A lone phenylalanine sits among four methionines at a largely helical site on our target, a bacterial SCP2 domain-containing protein. The binder is a nanobody, numbered sequentially along its chain rather than by an antibody scheme. Every structure and binding effect here, however plausible, is computed and has not been measured.

Target sequence: MSELTARDVIMRMPEAFQPDKAQGVNATIQYSLTGEGGGDWYIVIAEGTCSVHEGRAEKADVTLTMDARDFVDIATGKLDAMKAFMSGKLKVSGNMMLATRLTSFFRMG

Starting nanobody: QVQLQESGGGLVQAGGSLRLSCAASGSISSSYYMTWYRQAPGKQREWVATMLSSGTTGYASSVEGRFTLSRDNAKNTVYLQMNSLKPEDTAVYYCNLRQGLEQYWGQGTQVTVSS

Predicted complex (target, then binder):
């Protein structure tokens, strides 16, 4: 029995990207996912496009740090991102205002 | 369709107190959260404190123990009691309401803490 992994979610983010929701956004978002199934990936949003890259970006506008399982739960709607942030499960460094908009850039589901 | 009105900002000496209010009106769902952010000159806007509709609260480490959220459910109003104020607390304080994917912002209220 297989379960959705953090890699599955991250690698599909460009397909879920909504360019009209990210108008004017040029940013690099680092995902530092810990625990089982974790790893480092970063997303580059530039002028209506979104690409995903494995590893650590040289410069990131925002860095999101969390357990890989919590990331999947947030992406699938099982865990509220603000609740995760308030409890310390999601750590945000850098551009907090960009971080609050991230879920709107991508289709859920 | 949601309007937020902040009030209660002003000038206060270090060690003093202020109470900010954020009153929400309009089409407010039963599941929302209200957040205070602040922005000091030359800095990025930062999270201060959040109250969920359930009443659960969370605070930034820089303000925990000094700032307290409370709520008047009948008025859809959240209050931020700011005690033991420091010059580092000087900023424009913004109220934010989030319900689902919708966010609404107030205009901000200035807090100035003199040393």
């Amino acid at each position: 029995m297989s379960e959705l992994t953090a890699r599955d979610v991250i690698m599909r983010m460009p397909e879920a990207f909504q360019p009209d929701k990210a108008q004017g956004v040029n940013a690099t978002i680092q995902y530092s996912l810990t625990g089982e199934g974790g790893g480092d990936w970063y997303i580059v949003i530039a002028e209506g496009t979104c690409s995903v890259h494995e590893g650590r970006a040289e410069k990131a506008d925002v860095t999101l740090t969390m357990d890989a399982r919590d990331f999947v739960d947030i992406a699938t709607g099982k865990l509220d991102a603000m609740k995760a942030f308030m409890s310390g499960k999601l750590k945000v460094s850098g551009n907090m205002m960009l971080a609050t908009r991230l879920t709107s850039f991508f289709r859920m589901g | 369709q949601v309007q937020l009105q902040e009030s209660g900002g002003g000038l206060v000496q270090a060690g003093g107190s202020l109470r900010l209010s954020c009153a929400a009106s309009g089409s407010i769902s039963s599941s929302y959260y209200m957040t205070w952010y602040r922005q000091a000159p030359g800095k990025q806007r930062e999270w201060v404190a959040t109250m969920l509709s359930s009443g659960t609260t969370g605070y930034a480490s820089s303000v925990e123990g000094r700032f307290t959220l409370s709520r008047d459910n009948a008025k859809n109003t959240v209050y931020l009691q700011m005690n033991s104020l420091k010059p580092e607390d000087t900023a424009v304080y913004y109220c934010n309401l989030r319900q689902g994917l919708e966010q609404y912002w107030g205009q901000g209220t200035q807090v100035t803490v003199s040393s």

At the start, the binder's Y33 rests on target D80 and M82, T50 on M82 and M86, and L52 on M86. In the binder's framework, W47 meets that phenylalanine, F85, while Y37, R45 and W105 gather around target M97. Binder R98 hydrogen-bonds to target T103 and the backbone of T100. Each variant is made from the running best and compared with it.

## Leucine at 58

Problem: What does G58->L do in the binder's CDR2?

Solution: It brings a large predicted loss. G58 only grazes target M86, and with leucine the model finds no convincing placement for the binder. There may be no room for a side chain, or the backbone may need glycine's flexibility.

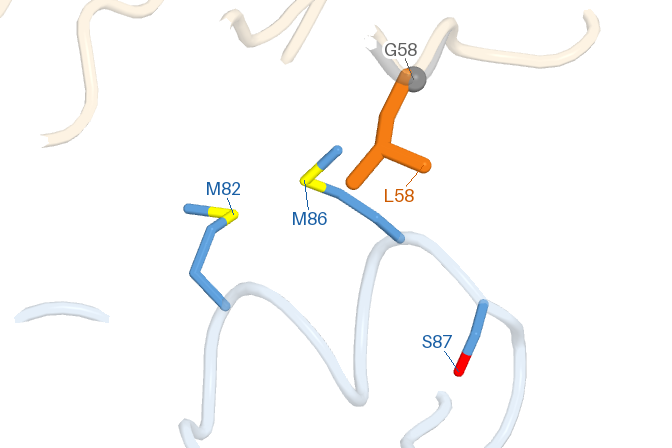
G58->L overlaid on the earlier pose near target M82, M86 and S87, with the old side chain gray, the new orange and target residues blue. Only one of the repeated predictions is pictured each time, with dashes for its possible hydrogen bonds; only those that persist from model to model count as bonds in the text.

## Alanine at 33

Problem: How does the binder fare with Y33->A in CDR1?

Solution: It comes out far behind in the prediction. The tyrosine lies against target D80 and M82, whereas alanine scarcely reaches M82. Removing the ring probably leaves a gap in the interface.

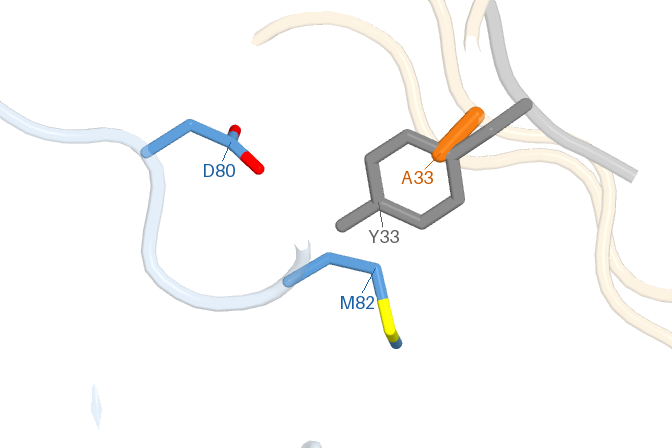
Y33->A beside target D80 and M82.

## Tyrosine at 52

Problem: What follows from L52->Y in CDR2?

Solution: Binding is much less likely, by the model. Leucine leans on target M86, but the tyrosine variant cannot be docked with confidence. Aromatic rings often pair well with methionine, so the obstacle here may be size.

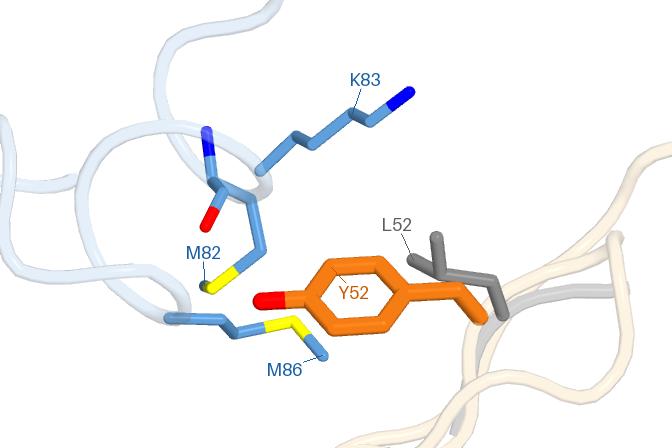
L52->Y laid onto the earlier pose, near target M82, K83 and M86.

## Positions 33 and 35

Problem: What happens when CDR1 takes Y33->G and T35->S together?

Solution: The pair is predicted to diminish binding sharply. Y33 covers target D80 and M82, T35 just brushes M82, and with both trimmed no reliable pose emerges. The alanine result makes the missing ring a suspect, but the two effects are not separated.

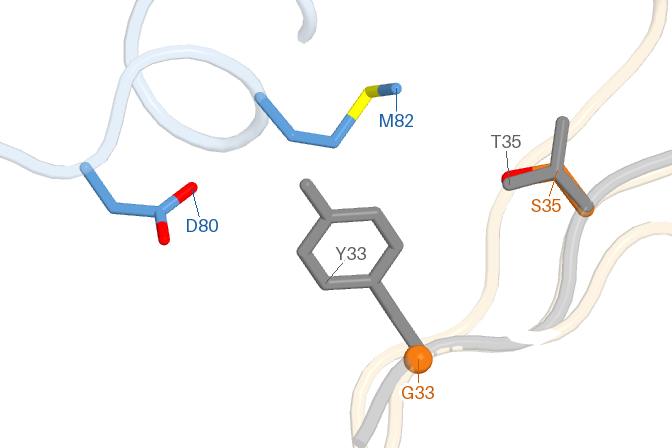
Y33->G and T35->S superposed on the earlier pose, with target D80 and M82.

## Aspartate at 101

Problem: Where does L101->D in CDR3 leave the binder?

Solution: It comes out ahead in the prediction and becomes the running best. Leucine hardly meets target T103, while aspartate settles against target S104, and binder W47 gains contact with target M96. A short polar side chain plausibly suits this hydroxyl-bearing edge better than a greasy one.

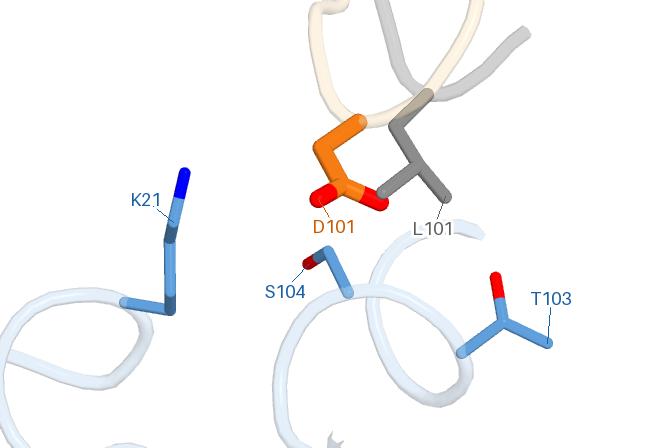
L101->D with target K21, T103 and S104.

## Phenylalanine at 31

Problem: What is the effect of S31->F in CDR1?

Solution: The result is a large predicted loss. Neither residue keeps steady contact with the target, yet binder W47 loses target M96 and binder Q103 loses a hydrogen bond to target T100. Local contacts do not explain this; the loop may be disturbed.

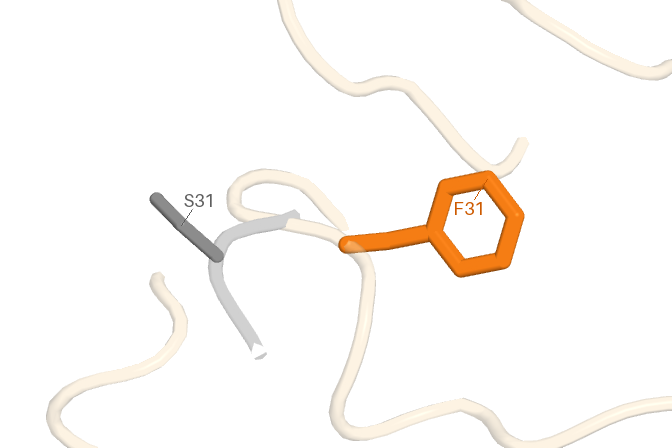
S31->F with the old binder laid onto the new pose, and no target residue near enough to draw.

## Aspartate at 54

Problem: How does S54->D in CDR2 compare?

Solution: Predicted binding is about level, so the running best stands. Serine has no lasting target contact, whereas aspartate forms a salt bridge with target K83, and binder W47 slips off target M96. An exposed salt bridge may only just repay the cost of displacing water.

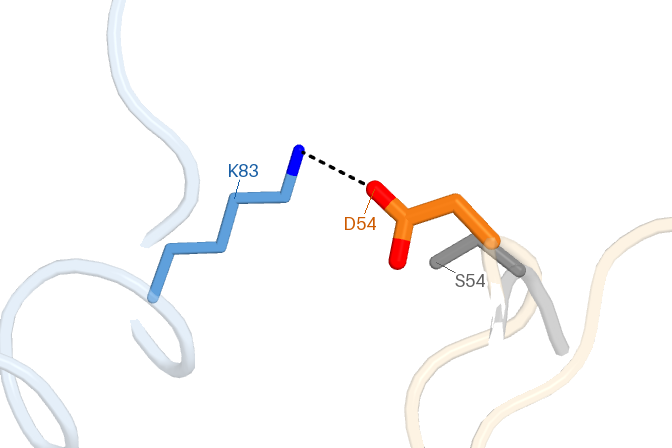
S54->D next to target K83.

## Positions 52 and 54

Problem: What if L52->S accompanies S54->D?

Solution: Together they are predicted to boost binding, and both enter the running best. L52 presses on target K83 and M86, which serine only skims, and D54 again pairs with K83. Binder Y33 now reaches K83 and M86, and binder Y37 reaches target M96, although W47 loses M86 and M96.

Since S54->D alone is neutral, the serine makes the difference, perhaps by making room for Y33. Whether it would do so without D54 is untested.

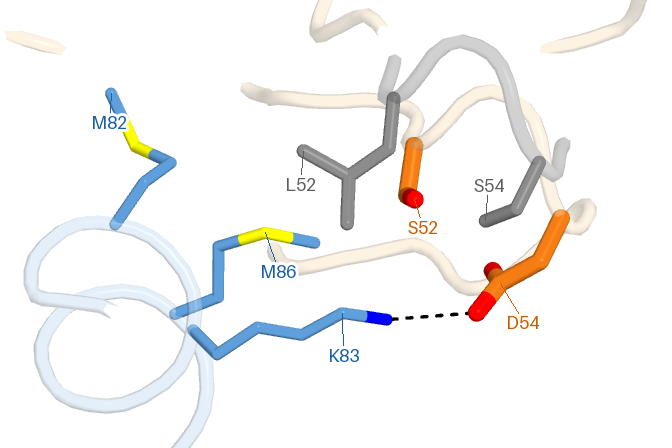
L52->S and S54->D with target M82, K83 and M86.

## Histidine at 33

Problem: What does Y33->H do in this setting?

Solution: It yields a predicted gain and is carried forward. The tyrosine by now hydrogen-bonds to target D80 and lies against D80, M82, K83 and M86. Histidine keeps all of this except M86. Its smaller polar ring may fit more comfortably beside the aspartate, though the contacts alone do not show why.

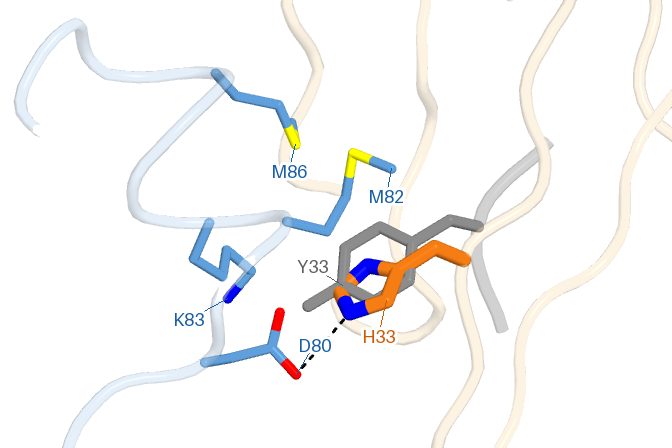
Y33->H among target D80, M82, K83 and M86.

## Aspartate at 52

Problem: How does the binder respond to S52->D?

Solution: It falls far behind in the prediction. Serine lightly touches target K83 and M86; aspartate makes a salt bridge to K83, but binder H33 loses its contact with that lysine. A second acid near D54 may compete for K83, or sit poorly beside the nonpolar M86.

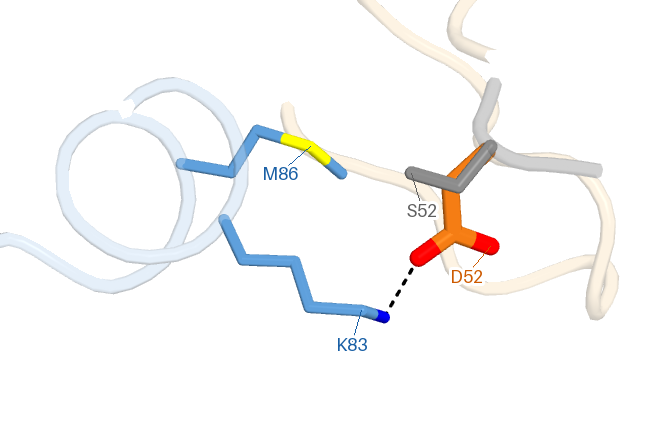
S52->D beside target K83 and M86.

## Methionine at 33

Problem: What comes of H33->M?

Solution: The model makes this variant much less likely to bind. Methionine still lies against target M82 and K83, but gives up histidine's contact and hydrogen bond with D80. Binder R98 also loses its bond to target T103. Nonpolar bulk alone seems insufficient at position 33.

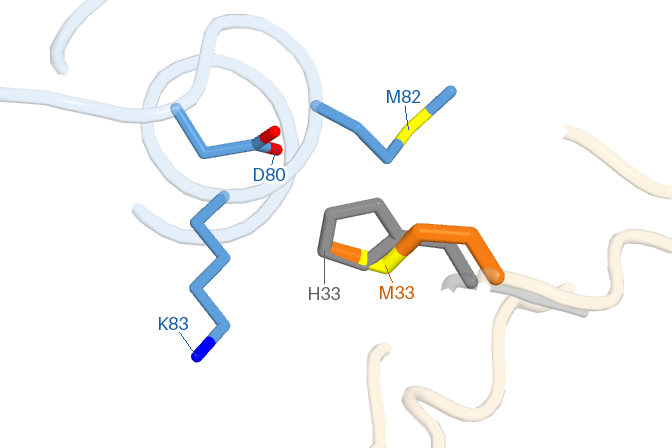
H33->M with target D80, M82 and K83.

## Glutamate at 103

Problem: What does Q103->E change in the binder's CDR3?

Solution: It is predicted to diminish binding. Glutamine rests on target T100 and hydrogen-bonds to both its side chain and backbone. Glutamate keeps only the side-chain bond, and binder R98 lets go of target T103. An amide can donate a hydrogen bond where a carboxylate cannot, which probably matters here.

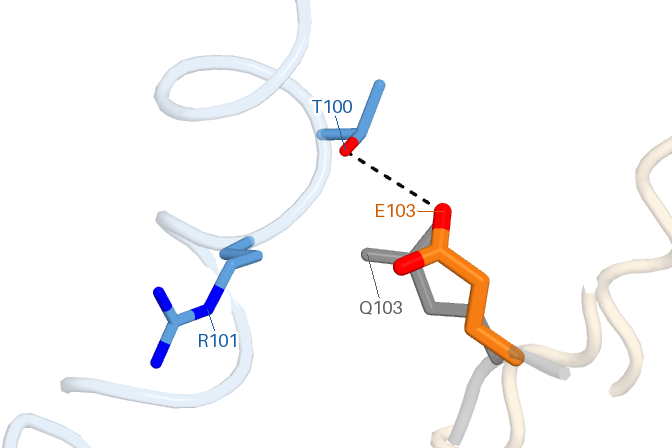
Q103->E near target T100 and R101.

## Tryptophan at 54

Problem: How does D54->W play out in CDR2?

Solution: A large predicted loss follows. The aspartate's salt bridge to target K83 is no longer possible, and the binder's position becomes uncertain. Serine and aspartate fare alike earlier, so tryptophan's bulk may matter as well as the missing charge.

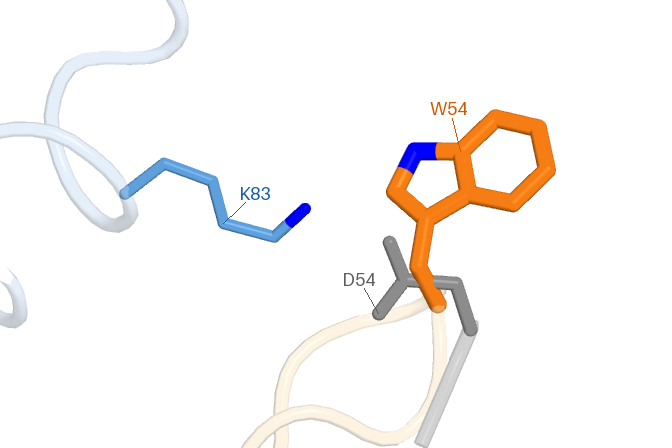
D54->W placed on the earlier pose, by target K83.

## Glutamine at 98

Problem: What is the consequence of R98->Q in CDR3?

Solution: The prediction is essentially unchanged, and arginine stays. Its hydrogen bonds to target T103 and the T100 backbone give way to glancing contacts with M82, T100 and T103, while binder D101 sits more firmly on target S104. Those bonds may contribute little, or the shift may compensate.

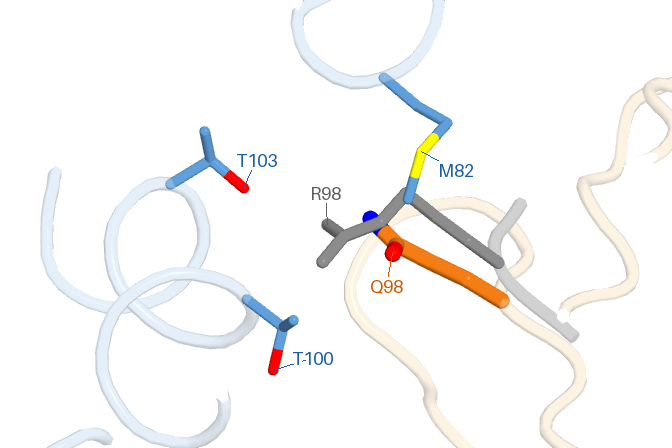
R98->Q with target M82, T100 and T103.

## Glutamine at 56

Problem: Does T56->Q in CDR2 alter the outlook?

Solution: The variant roughly ties in the prediction and is not kept. Threonine lies against target K83 and M86, and glutamine against K83 alone. This position's contact with M86 appears dispensable, at least with another polar residue in place.

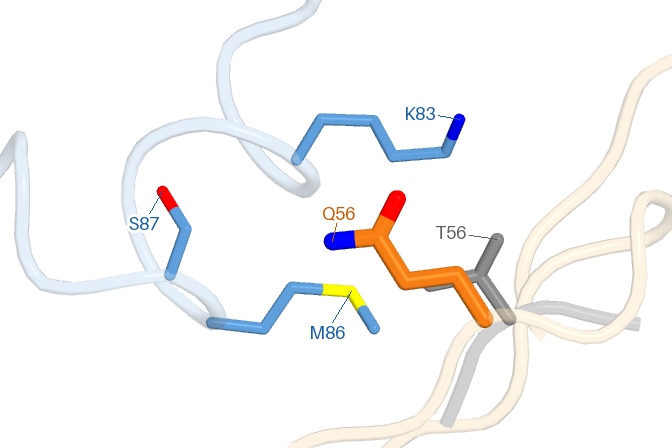
T56->Q near target K83, M86 and S87.

## Phenylalanine at 50

Problem: What does T50->F mean for CDR2?

Solution: By the model, binding becomes far less likely. Threonine nestles against target M82 and M86, while phenylalanine leaves no trustworthy pose. The neighbors are hydrophobic, but the space is probably too tight for a ring.

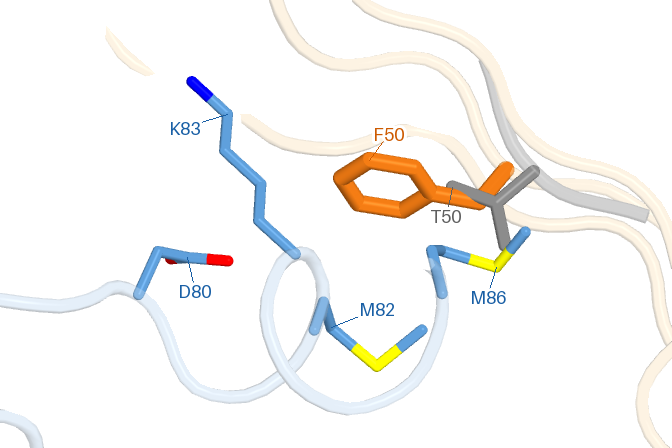
T50->F overlaid on the earlier pose, with target D80, M82, K83 and M86.

## Positions 33 and 101

Problem: How do H33->Q and D101->A fare together?

Solution: They come out far behind in the prediction. Glutamine retains only target M82, losing K83 and the hydrogen bond to D80. Alanine gives up the aspartate's now faint contact with target S104. More changes at position 33, but neither substitution is tested alone.

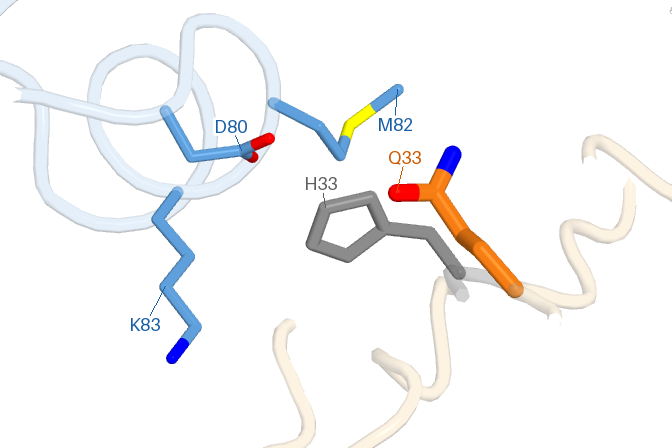
H33->Q with target D80, M82 and K83.

## What the target wants

The best design carries Y33->H, L52->S, S54->D and L101->D. It comes out far ahead of the start in the prediction, with a confidently modelled interface.

Final nanobody: QVQLQESGGGLVQAGGSLRLSCAASGSISSSYHMTWYRQAPGKQREWVATMSSDGTTGYASSVEGRFTLSRDNAKNTVYLQMNSLKPEDTAVYYCNLRQGDEQYWGQGTQVTVSS

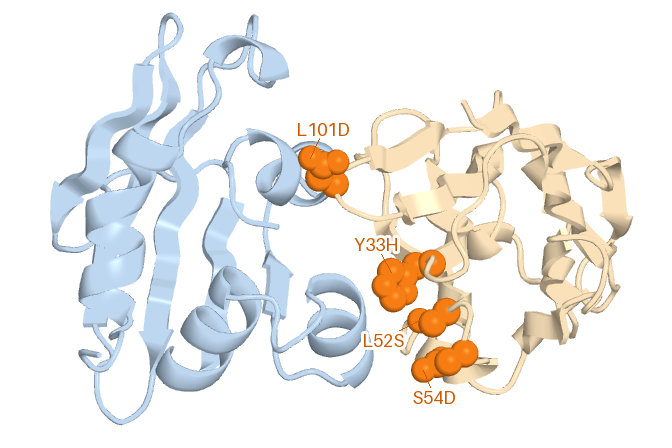
The final complex, with the target pale blue, the binder pale orange and side chains that differ from the start as orange spheres.

The predictions favor a ring at binder position 33 that covers target M82 and hydrogen-bonds to D80, with histidine ahead of tyrosine. CDR2 does best with compact residues near target M82, K83 and M86: threonine at 50, glycine at 58, and a neutral serine at 52 together with an aspartate at 54 that pairs with K83.

In CDR3, they favor an amide over an acid at 103, facing target T100, and aspartate over leucine at 101. Positions 56 and 98 tolerate glutamine. The binder's Y37, R45, W47 and W105 cover the hydrophobic patch of target F85, M96 and M97, though their importance is untested.

The choices to avoid, by the model, are bulky substitutions at binder positions 31, 50, 52, 54 and 58, removal of the ring at 33, and an acid at 52 alongside D54. A new salt bridge does not by itself ensure a predicted gain, and this site appears to reward fit more than added bulk.